# Mutating a nanobody at the helical face of RimM

The surface this nanobody covers is mostly helical, mixing leucines, isoleucines and methionine with charged and polar side chains, and it extends onto a neighbouring strand. It belongs to the 16S rRNA processing protein RimM from Bacillota.

Target sequence: MDKITIIRRIKVKAIVTERLKQELVQQIQEGIKKMEMELSFLEQRNKKALTELTLKASPQVQAVREQFEWEKKKREEGKATLLEQLKKINVLEEGQEVLQGEVEGPVEIKLGDSWDGVLDKEIVIKDGVVVNIR

Starting nanobody: QVQLQESGGGLVQAGGSLRLSCAVSGITASNYAMYWYRQAPGKQRELVAIILSADLTIYADSAKGRFTISRDNTKNTVYLQMDNLKPEDTAVYYCNAFRRSADYWGQGTQVTVSS

This is the structural model for those sequences.
């Protein structure tokens, strides 16, 4: 048997271009806006819930307040994470390669092939076009 | 018509693993920021992980080191590999695609982690 076909996950890398960089920044900015809307919704629900419990003189007021502060903190942490990623995108240099994903497909292995060459196959794209297969 | 369909949830013992899938149709998932959220009983939904169109991944602190988000562009599917699960990971997990004014959500899949 001179050859065998195996199924491999092959990395897809994208070359950083001005177009890709702008799209990534927009995606993160949209995510930040999404987090801000979620924070606003949480704060509105918190205000309503606490007002209702206070009017009822409920013994649960303090526990509910503590739960909402925890939920607010989790959302603020999410937003801070996105802001940190925005910084990383802004320093990407044009021409760098970034991992975009993986695809799965058959790869033929034959006698004499480099084993590392089989394991390390990659597809490189630039603005949607395959520009290198290595 | 855009659909996000989560699957892979279920009951698992603490310390176990699950792989959630989000099958996407009607849009190309690699053109969107894809999110996983979760909502535990009695709590608001919270962010778990994000994968951007260039496979930059972002994790909430509760997920770092245990969860891995990934994407298979051939299958138009996003995954959440969850390892070393804990009872506090019990929640409905939602897949979300977000871009500009488009905000698409799946129906959610239940994950229950027993002690």
């Amino acid at each position: 048997m001179d050859k065998i076909t195996i199924i491999r996950r092959i990395k897809v890398k994208a070359i950083v271009t001005e177009r890709l960089k702008q799209e990534l920044v927009q995606q993160i900015q949209e995510g930040i806006k999404k987090m801000e809307m979620e924070l606003s919704f949480l704060e509105q629900r918190n205000k309503k819930a606490l007002t209702e419990l206070t009017l009822k003189a409920s013994p649960q007021v303090q526990a509910v307040r503590e739960q909402f502060e925890w939920e607010k903190k989790k959302r603020e942490e999410g937003k801070a994470t996105l802001l940190e990623q925005l910084k990383k995108i802004n320093v990407l240099e044009e021409g760098q390669e970034v991992l975009q994903g993986e695809v799965e497909g058959p790869v033929e292995i034959k006698l004499g092939d480099s084993w590392d060459g089989v394991l390390d196959k990659e597809i490189v794209i630039k603005d949607g076009v395959v520009v290198n297969i290595r | 018509q855009v659909q996000l369909q989560e699957s892979g949830g279920g009951l698992v013992q603490a310390g176990g693993s699950l792989r959630l899938s989000c099958a996407v149709s009607g849009i190309t998932a690699s053109n969107y920021a894809m999110y996983w959220y979760r909502q535990a009983p009695g709590k608001q939904r919270e962010l778990v992980a994000i994968i951007l169109s260039a496979d930059l991944t972002i994790y909430a602190d509760s997920a770092k080191g245990r969860f891995t988000i990934s994407r298979d562009n051939t299958k138009n599917t996003v995954y959440l590999q969850m390892d070393n699960l804990k009872p506090e990971d019990t929640a409905v997990y939602y897949c979300n695609a977000f871009r500009r004014s488009a905000d698409y959500w799946g129906q959610g899949t239940q994950v229950t982690v027993s002690s």

Residues are numbered sequentially along each chain, not by an antibody scheme. The binder's CDR2 loop lies against target L24, Q27 and I28 and reaches the strand around Q100. CDR3 meets target E30 and K34, while the framework rests near target W70. All structures and binding effects here are computed predictions, not experimental findings. Each round makes one mutation in the working design, the best design so far.

## Round 1: D103P

With D103P, predicted binding goes down. Binder D103, in CDR3, forms a salt bridge with target K34, and the proline variant cannot be placed reliably on the target. Proline both removes the charge and restricts the backbone, so either could be responsible. The working design keeps D103.

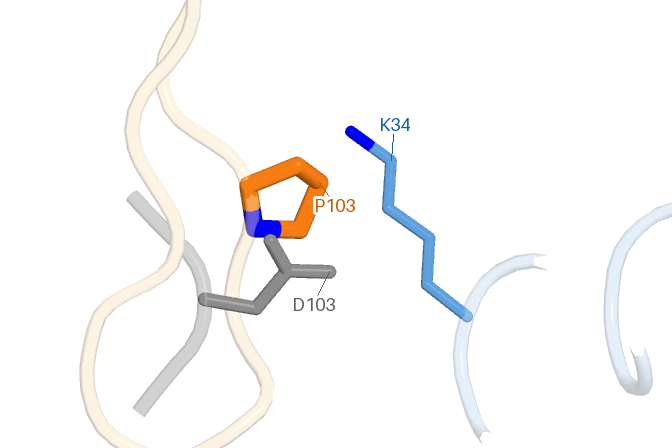
D103P beside target K34, with the old side chain in gray, the new one in orange and the target in blue. Throughout, dashed lines are the polar contacts of just the one model drawn; the text counts only contacts that most of the models share.

## Round 2: D103I

Once D103I is introduced, the nanobody is predicted to bind more weakly. Again no dependable bound structure emerges. Isoleucine lacks proline's backbone ring but is equally unable to pair with target K34, which suggests that the lost salt bridge is the common cost. Aspartate stays.

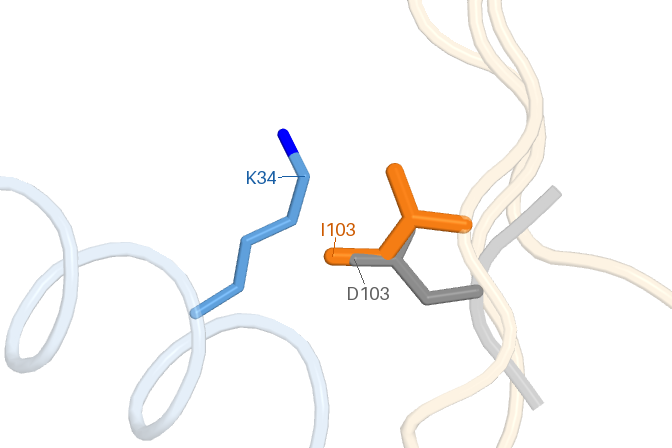
D103I shown with target K34.

## Round 3: Y35S

The computed verdict on Y35S is detrimental. Binder Y35, in CDR1, lies against target K34, and with serine the binding arrangement becomes uncertain. An aromatic ring can support the long hydrocarbon stem of a lysine, and serine is probably too short to do so. Tyrosine is retained.

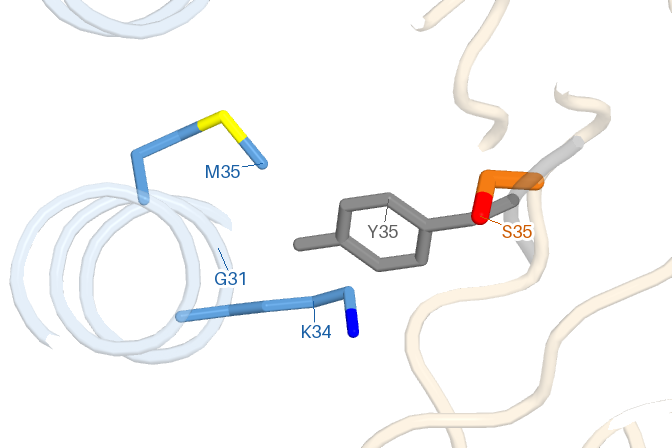
Y35S near target G31, K34 and M35.

## Round 4: D55N

In the D55N variant, predicted recognition of the target is better. Binder D55, in CDR2, contacts target L99, Q100 and G101 and hydrogen-bonds to the G101 backbone. Asparagine keeps only the Q100 contact, and a salt bridge between binder K75 and target E104 also disappears.

These losses do not explain the gain. Possibly a neutral amide is easier than a carboxylate to withdraw from water at this strand. D55N enters the working design.

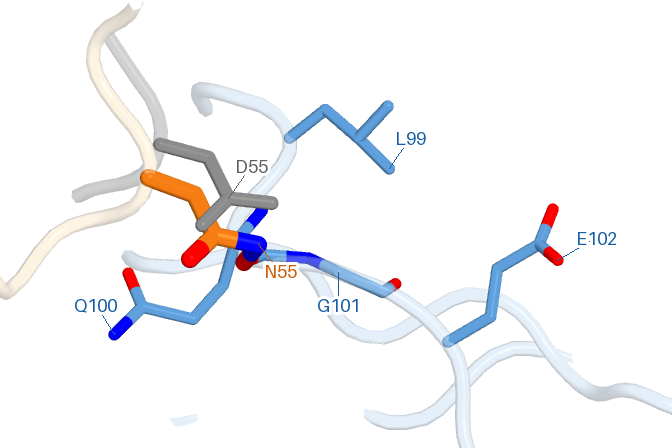
D55N alongside target L99, Q100, G101 and E102.

## Round 5: L52R

Relative to the working design, L52R is predicted to make a far poorer binder. Binder L52, in CDR2, nestles against target L24, Q27 and I28, whereas the arginine variant has no trustworthy placement. Arginine is probably too long and too polar for this largely hydrophobic stretch of helix. Leucine stays.

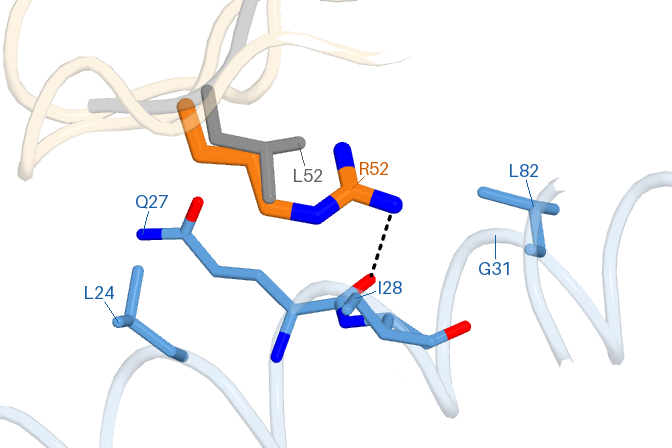
L52R among target L24, Q27, I28, G31 and L82.

## Round 6: I50W

What I50W does to modelled binding is weaken it greatly. Binder I50, in CDR2, makes a hydrophobic contact with target L82. Tryptophan leaves the complex too uncertain to interpret, though its broad rings plausibly need more room than the helix allows. The mutation is dropped.

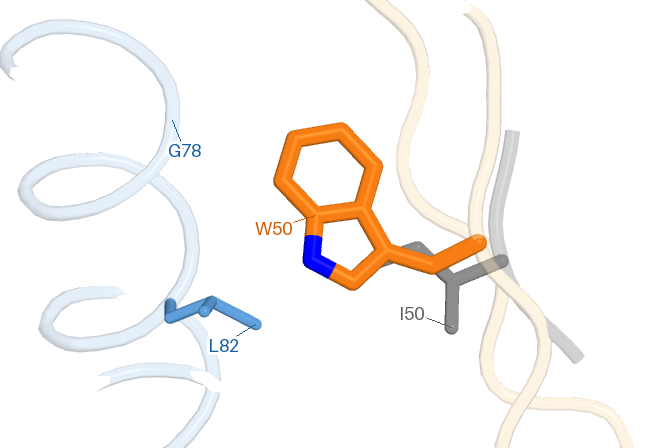
I50W opposite target G78 and L82.

## Round 7: S53L

With S53L, predicted binding moves neither up nor down appreciably. Binder S53, in CDR2, hydrogen-bonds to target Q27 through its side chain, and to target Q27 and Q100 through its backbone. Leucine keeps the backbone bond to Q27 and leans on target E23 and Q27, while binder D72 gains a salt bridge with target R9. The gains may offset the losses. The working design keeps serine.

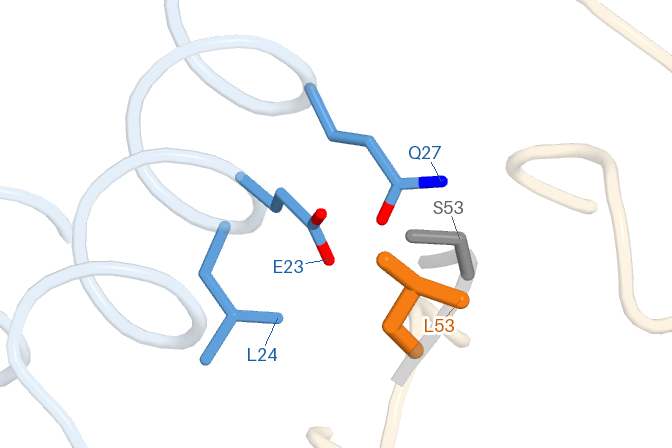
S53L beside target E23, L24 and Q27.

## Round 8: R100Y

Once R100Y is introduced, the nanobody is expected to bind about as tightly as before. Binder R100, in CDR3, uses its backbone to hydrogen-bond to target E30, and tyrosine only grazes target Q26 and E30. Neither that bond nor the positive charge seems decisive. Arginine remains.

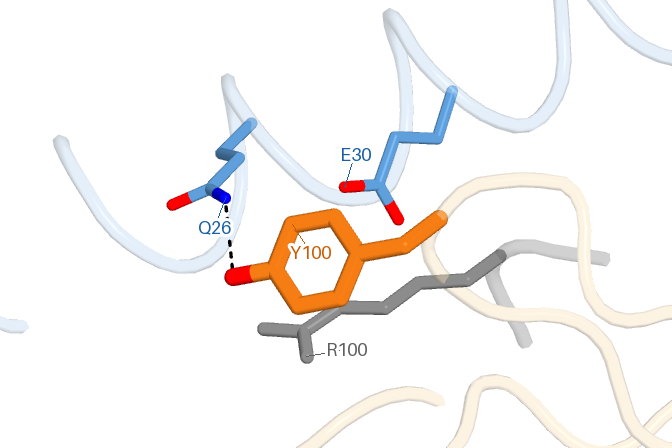
R100Y near target Q26 and E30.

## Round 9: L56F

The computed verdict on L56F is strongly beneficial. In the working design, binder L56 in CDR2 only brushes target L24, Q85 and I89. Phenylalanine settles against target L24, I89, L92 and V98. Nearby, binder S53 gains contact with target E23, and binder I58 with target I28.

The likely explanation is a hydrophobic hollow between the helices and the strand, which leucine underfills and the larger ring occupies more fully. L56F is carried forward with D55N.

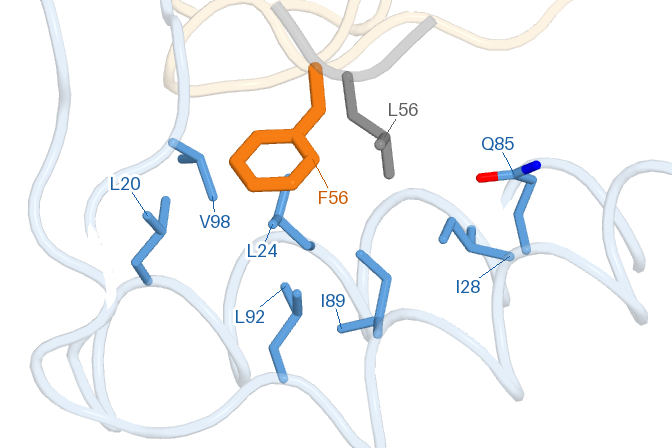
L56F among target L20, L24, I28, Q85, I89, L92 and V98.

## Round 10: F98H

In the F98H variant, predicted recognition is essentially intact. At this CDR3 position, both phenylalanine and histidine lie against target E30 and K34. A flat ring appears sufficient, even a smaller and more polar one. With no clear gain, F98 stays.

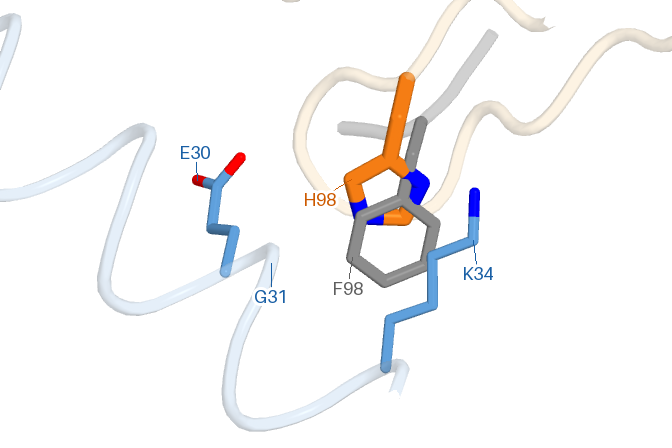
F98H next to target E30, G31 and K34.

## Round 11: S53E

Relative to the working design, S53E gives a roughly equivalent binder in the prediction. Binder S53 now hydrogen-bonds to both target E23 and Q27. Glutamate instead forms a salt bridge with target R19 and touches target L20, keeping the backbone bond to Q27. It also brings negative charge close to E23, which may cancel the attraction. Serine is kept.

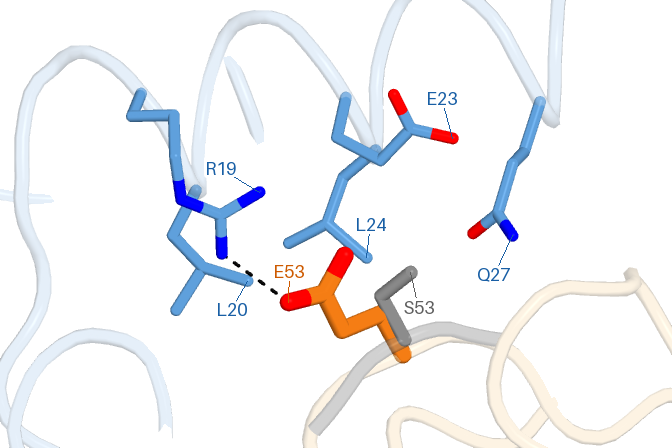
S53E with target R19, L20, E23, L24 and Q27.

## Round 12: N96D

N96D leaves modelled binding much as it is. The hydrogen bond from binder N96, in CDR3, to target K34 becomes a salt bridge. That lysine already has a partner in binder D103, so a second carboxylate may add little once the cost of shedding water is paid. Asparagine remains.

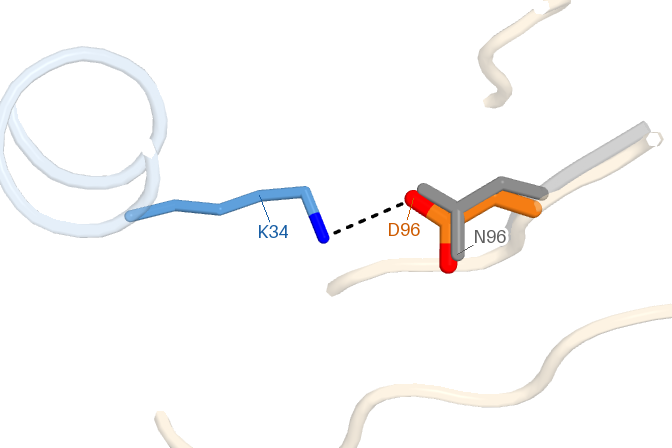
N96D facing target K34.

## Round 13: S53R

With S53R, predicted binding holds about level. Arginine replaces serine's side-chain hydrogen bonds with a salt bridge to target E23, rests on target L20 and E23, and keeps the backbone bond to target Q27. Elsewhere, binder R45 loses its backbone hydrogen bond to target R75.

Hydrophobic, acidic and basic replacements all fare alike, suggesting that the backbone bond they share matters more than the side chain. S53 stays.

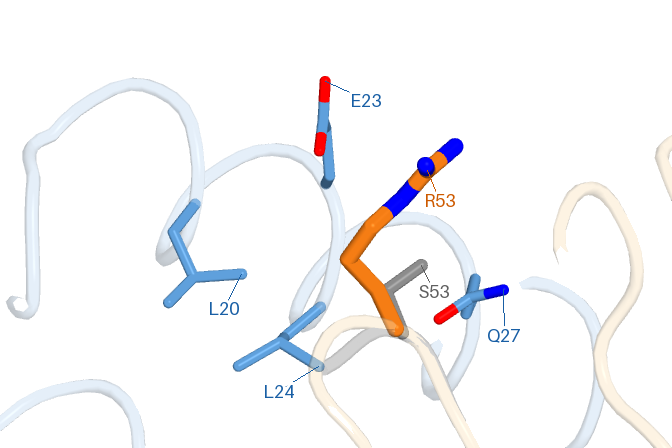
S53R beside target L20, E23, L24 and Q27.

## Round 14: A54S

Once A54S is introduced, the nanobody is predicted to bind more tightly. Binder A54, in CDR2, touches target L20, while serine hydrogen-bonds to target Q27 through both its hydroxyl and its backbone.

The binder also shifts on the target. Binder R19 gains a salt bridge with target E104, and binder Q44 meets target W70 and K74. Binder G42, K43 and L47 lose their respective contacts with target Q67, W70 and M35. A small hydroxyl plausibly suits the glutamine amide, though its effect cannot be separated from the repositioning. A54S joins the working design.

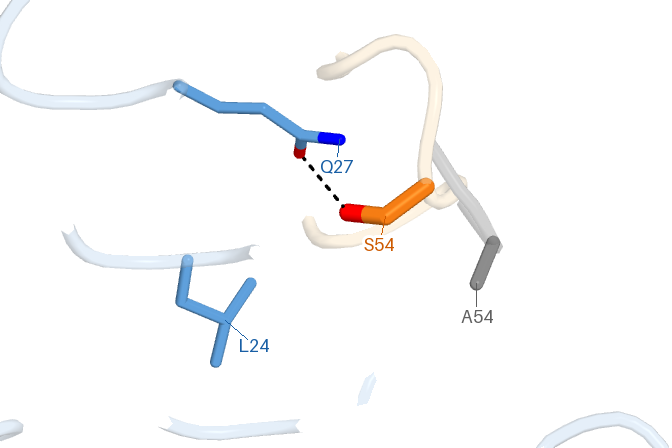
A54S near target L24 and Q27, with the old binder laid onto the new pose.

## Round 15: S54T

The computed verdict on S54T is strongly detrimental. Threonine keeps a side-chain hydrogen bond to target Q27 and presses against target E23, L24 and Q27, but loses serine's backbone bond. Binder Y37 and I58 gain contact with target K34 and L82 respectively, while binder T68 leaves target E102.

The extra methyl group may push the loop out of its favoured position, although the contacts alone hardly explain so large a drop. Serine is retained.

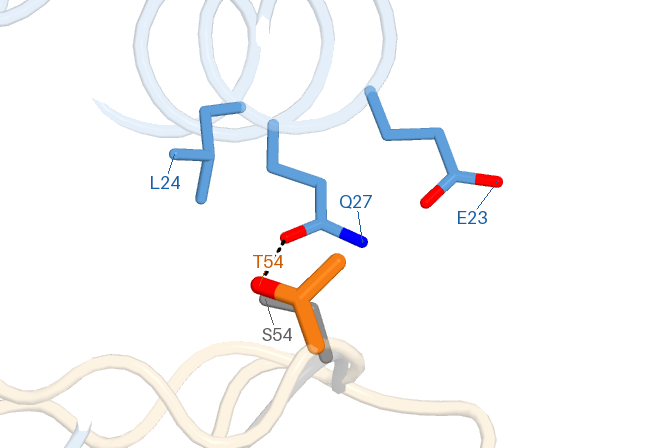
S54T against target E23, L24 and Q27.

## Round 16: L52F

In the L52F variant, predicted recognition is far poorer. Binder L52 now contacts target Q27, and phenylalanine reaches target I28 as well. Its neighbours change partners, however. The backbone bond of binder S54 switches from target Q27 to Q100, and binder F56 gives up target A14 and L20 while gaining I89.

Together with L52R, this suggests that extra bulk at position 52 disturbs the seating of CDR2, even when it is hydrophobic. Leucine stays.

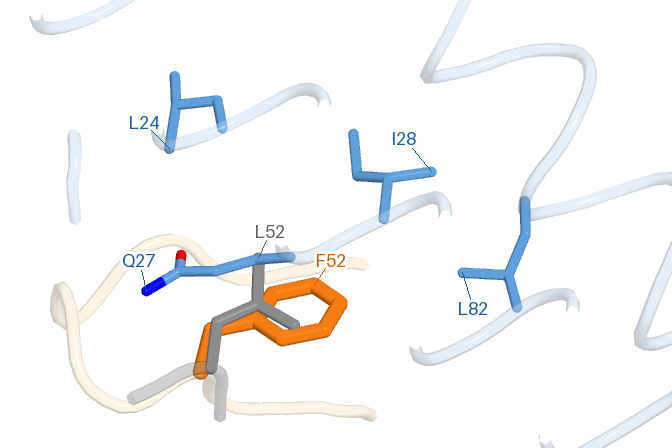
L52F among target L24, Q27, I28 and L82.

## The design with A54S, D55N and L56F

The best design overall carries A54S, D55N and L56F, all in CDR2. It is predicted to bind far better than the starting nanobody, and its interface is modelled with confidence.

Final sequence: QVQLQESGGGLVQAGGSLRLSCAVSGITASNYAMYWYRQAPGKQRELVAIILSSNFTIYADSAKGRFTISRDNTKNTVYLQMDNLKPEDTAVYYCNAFRRSADYWGQGTQVTVSS

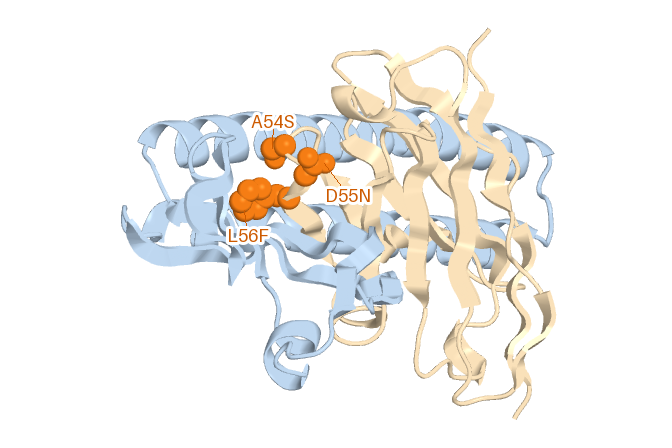
The whole final complex, with the target in pale blue, the binder in pale orange and the side chains changed by A54S, D55N and L56F as orange spheres.

## What RimM wants from a binder

The predictions favour a closely fitted CDR2. Binder position 56 prefers an aromatic ring, which in the final complex lies against target A14, L20, L24, V98 and Q100. Position 55 does better with a neutral amide than with an acid, and position 54 with a small, unbranched hydroxyl side chain that bonds to target Q27. Positions 50 and 52 favour medium-sized aliphatic residues, facing target L82 and Q27.

The other apparent anchor is target K34, held by an acid at binder position 103 and a tyrosine at 35. Around it, binder position 96 accepts asparagine or aspartate, and 98 accepts phenylalanine or histidine. Binder positions 53 and 100 tolerate the replacements tried without benefiting from them.

The predictions argue against enlarging binder positions 50 and 52, adding a branch at 54, and removing the ring at 35 or the charge at 103. They favour added bulk where a hydrophobic surface is barely reached, as at position 56.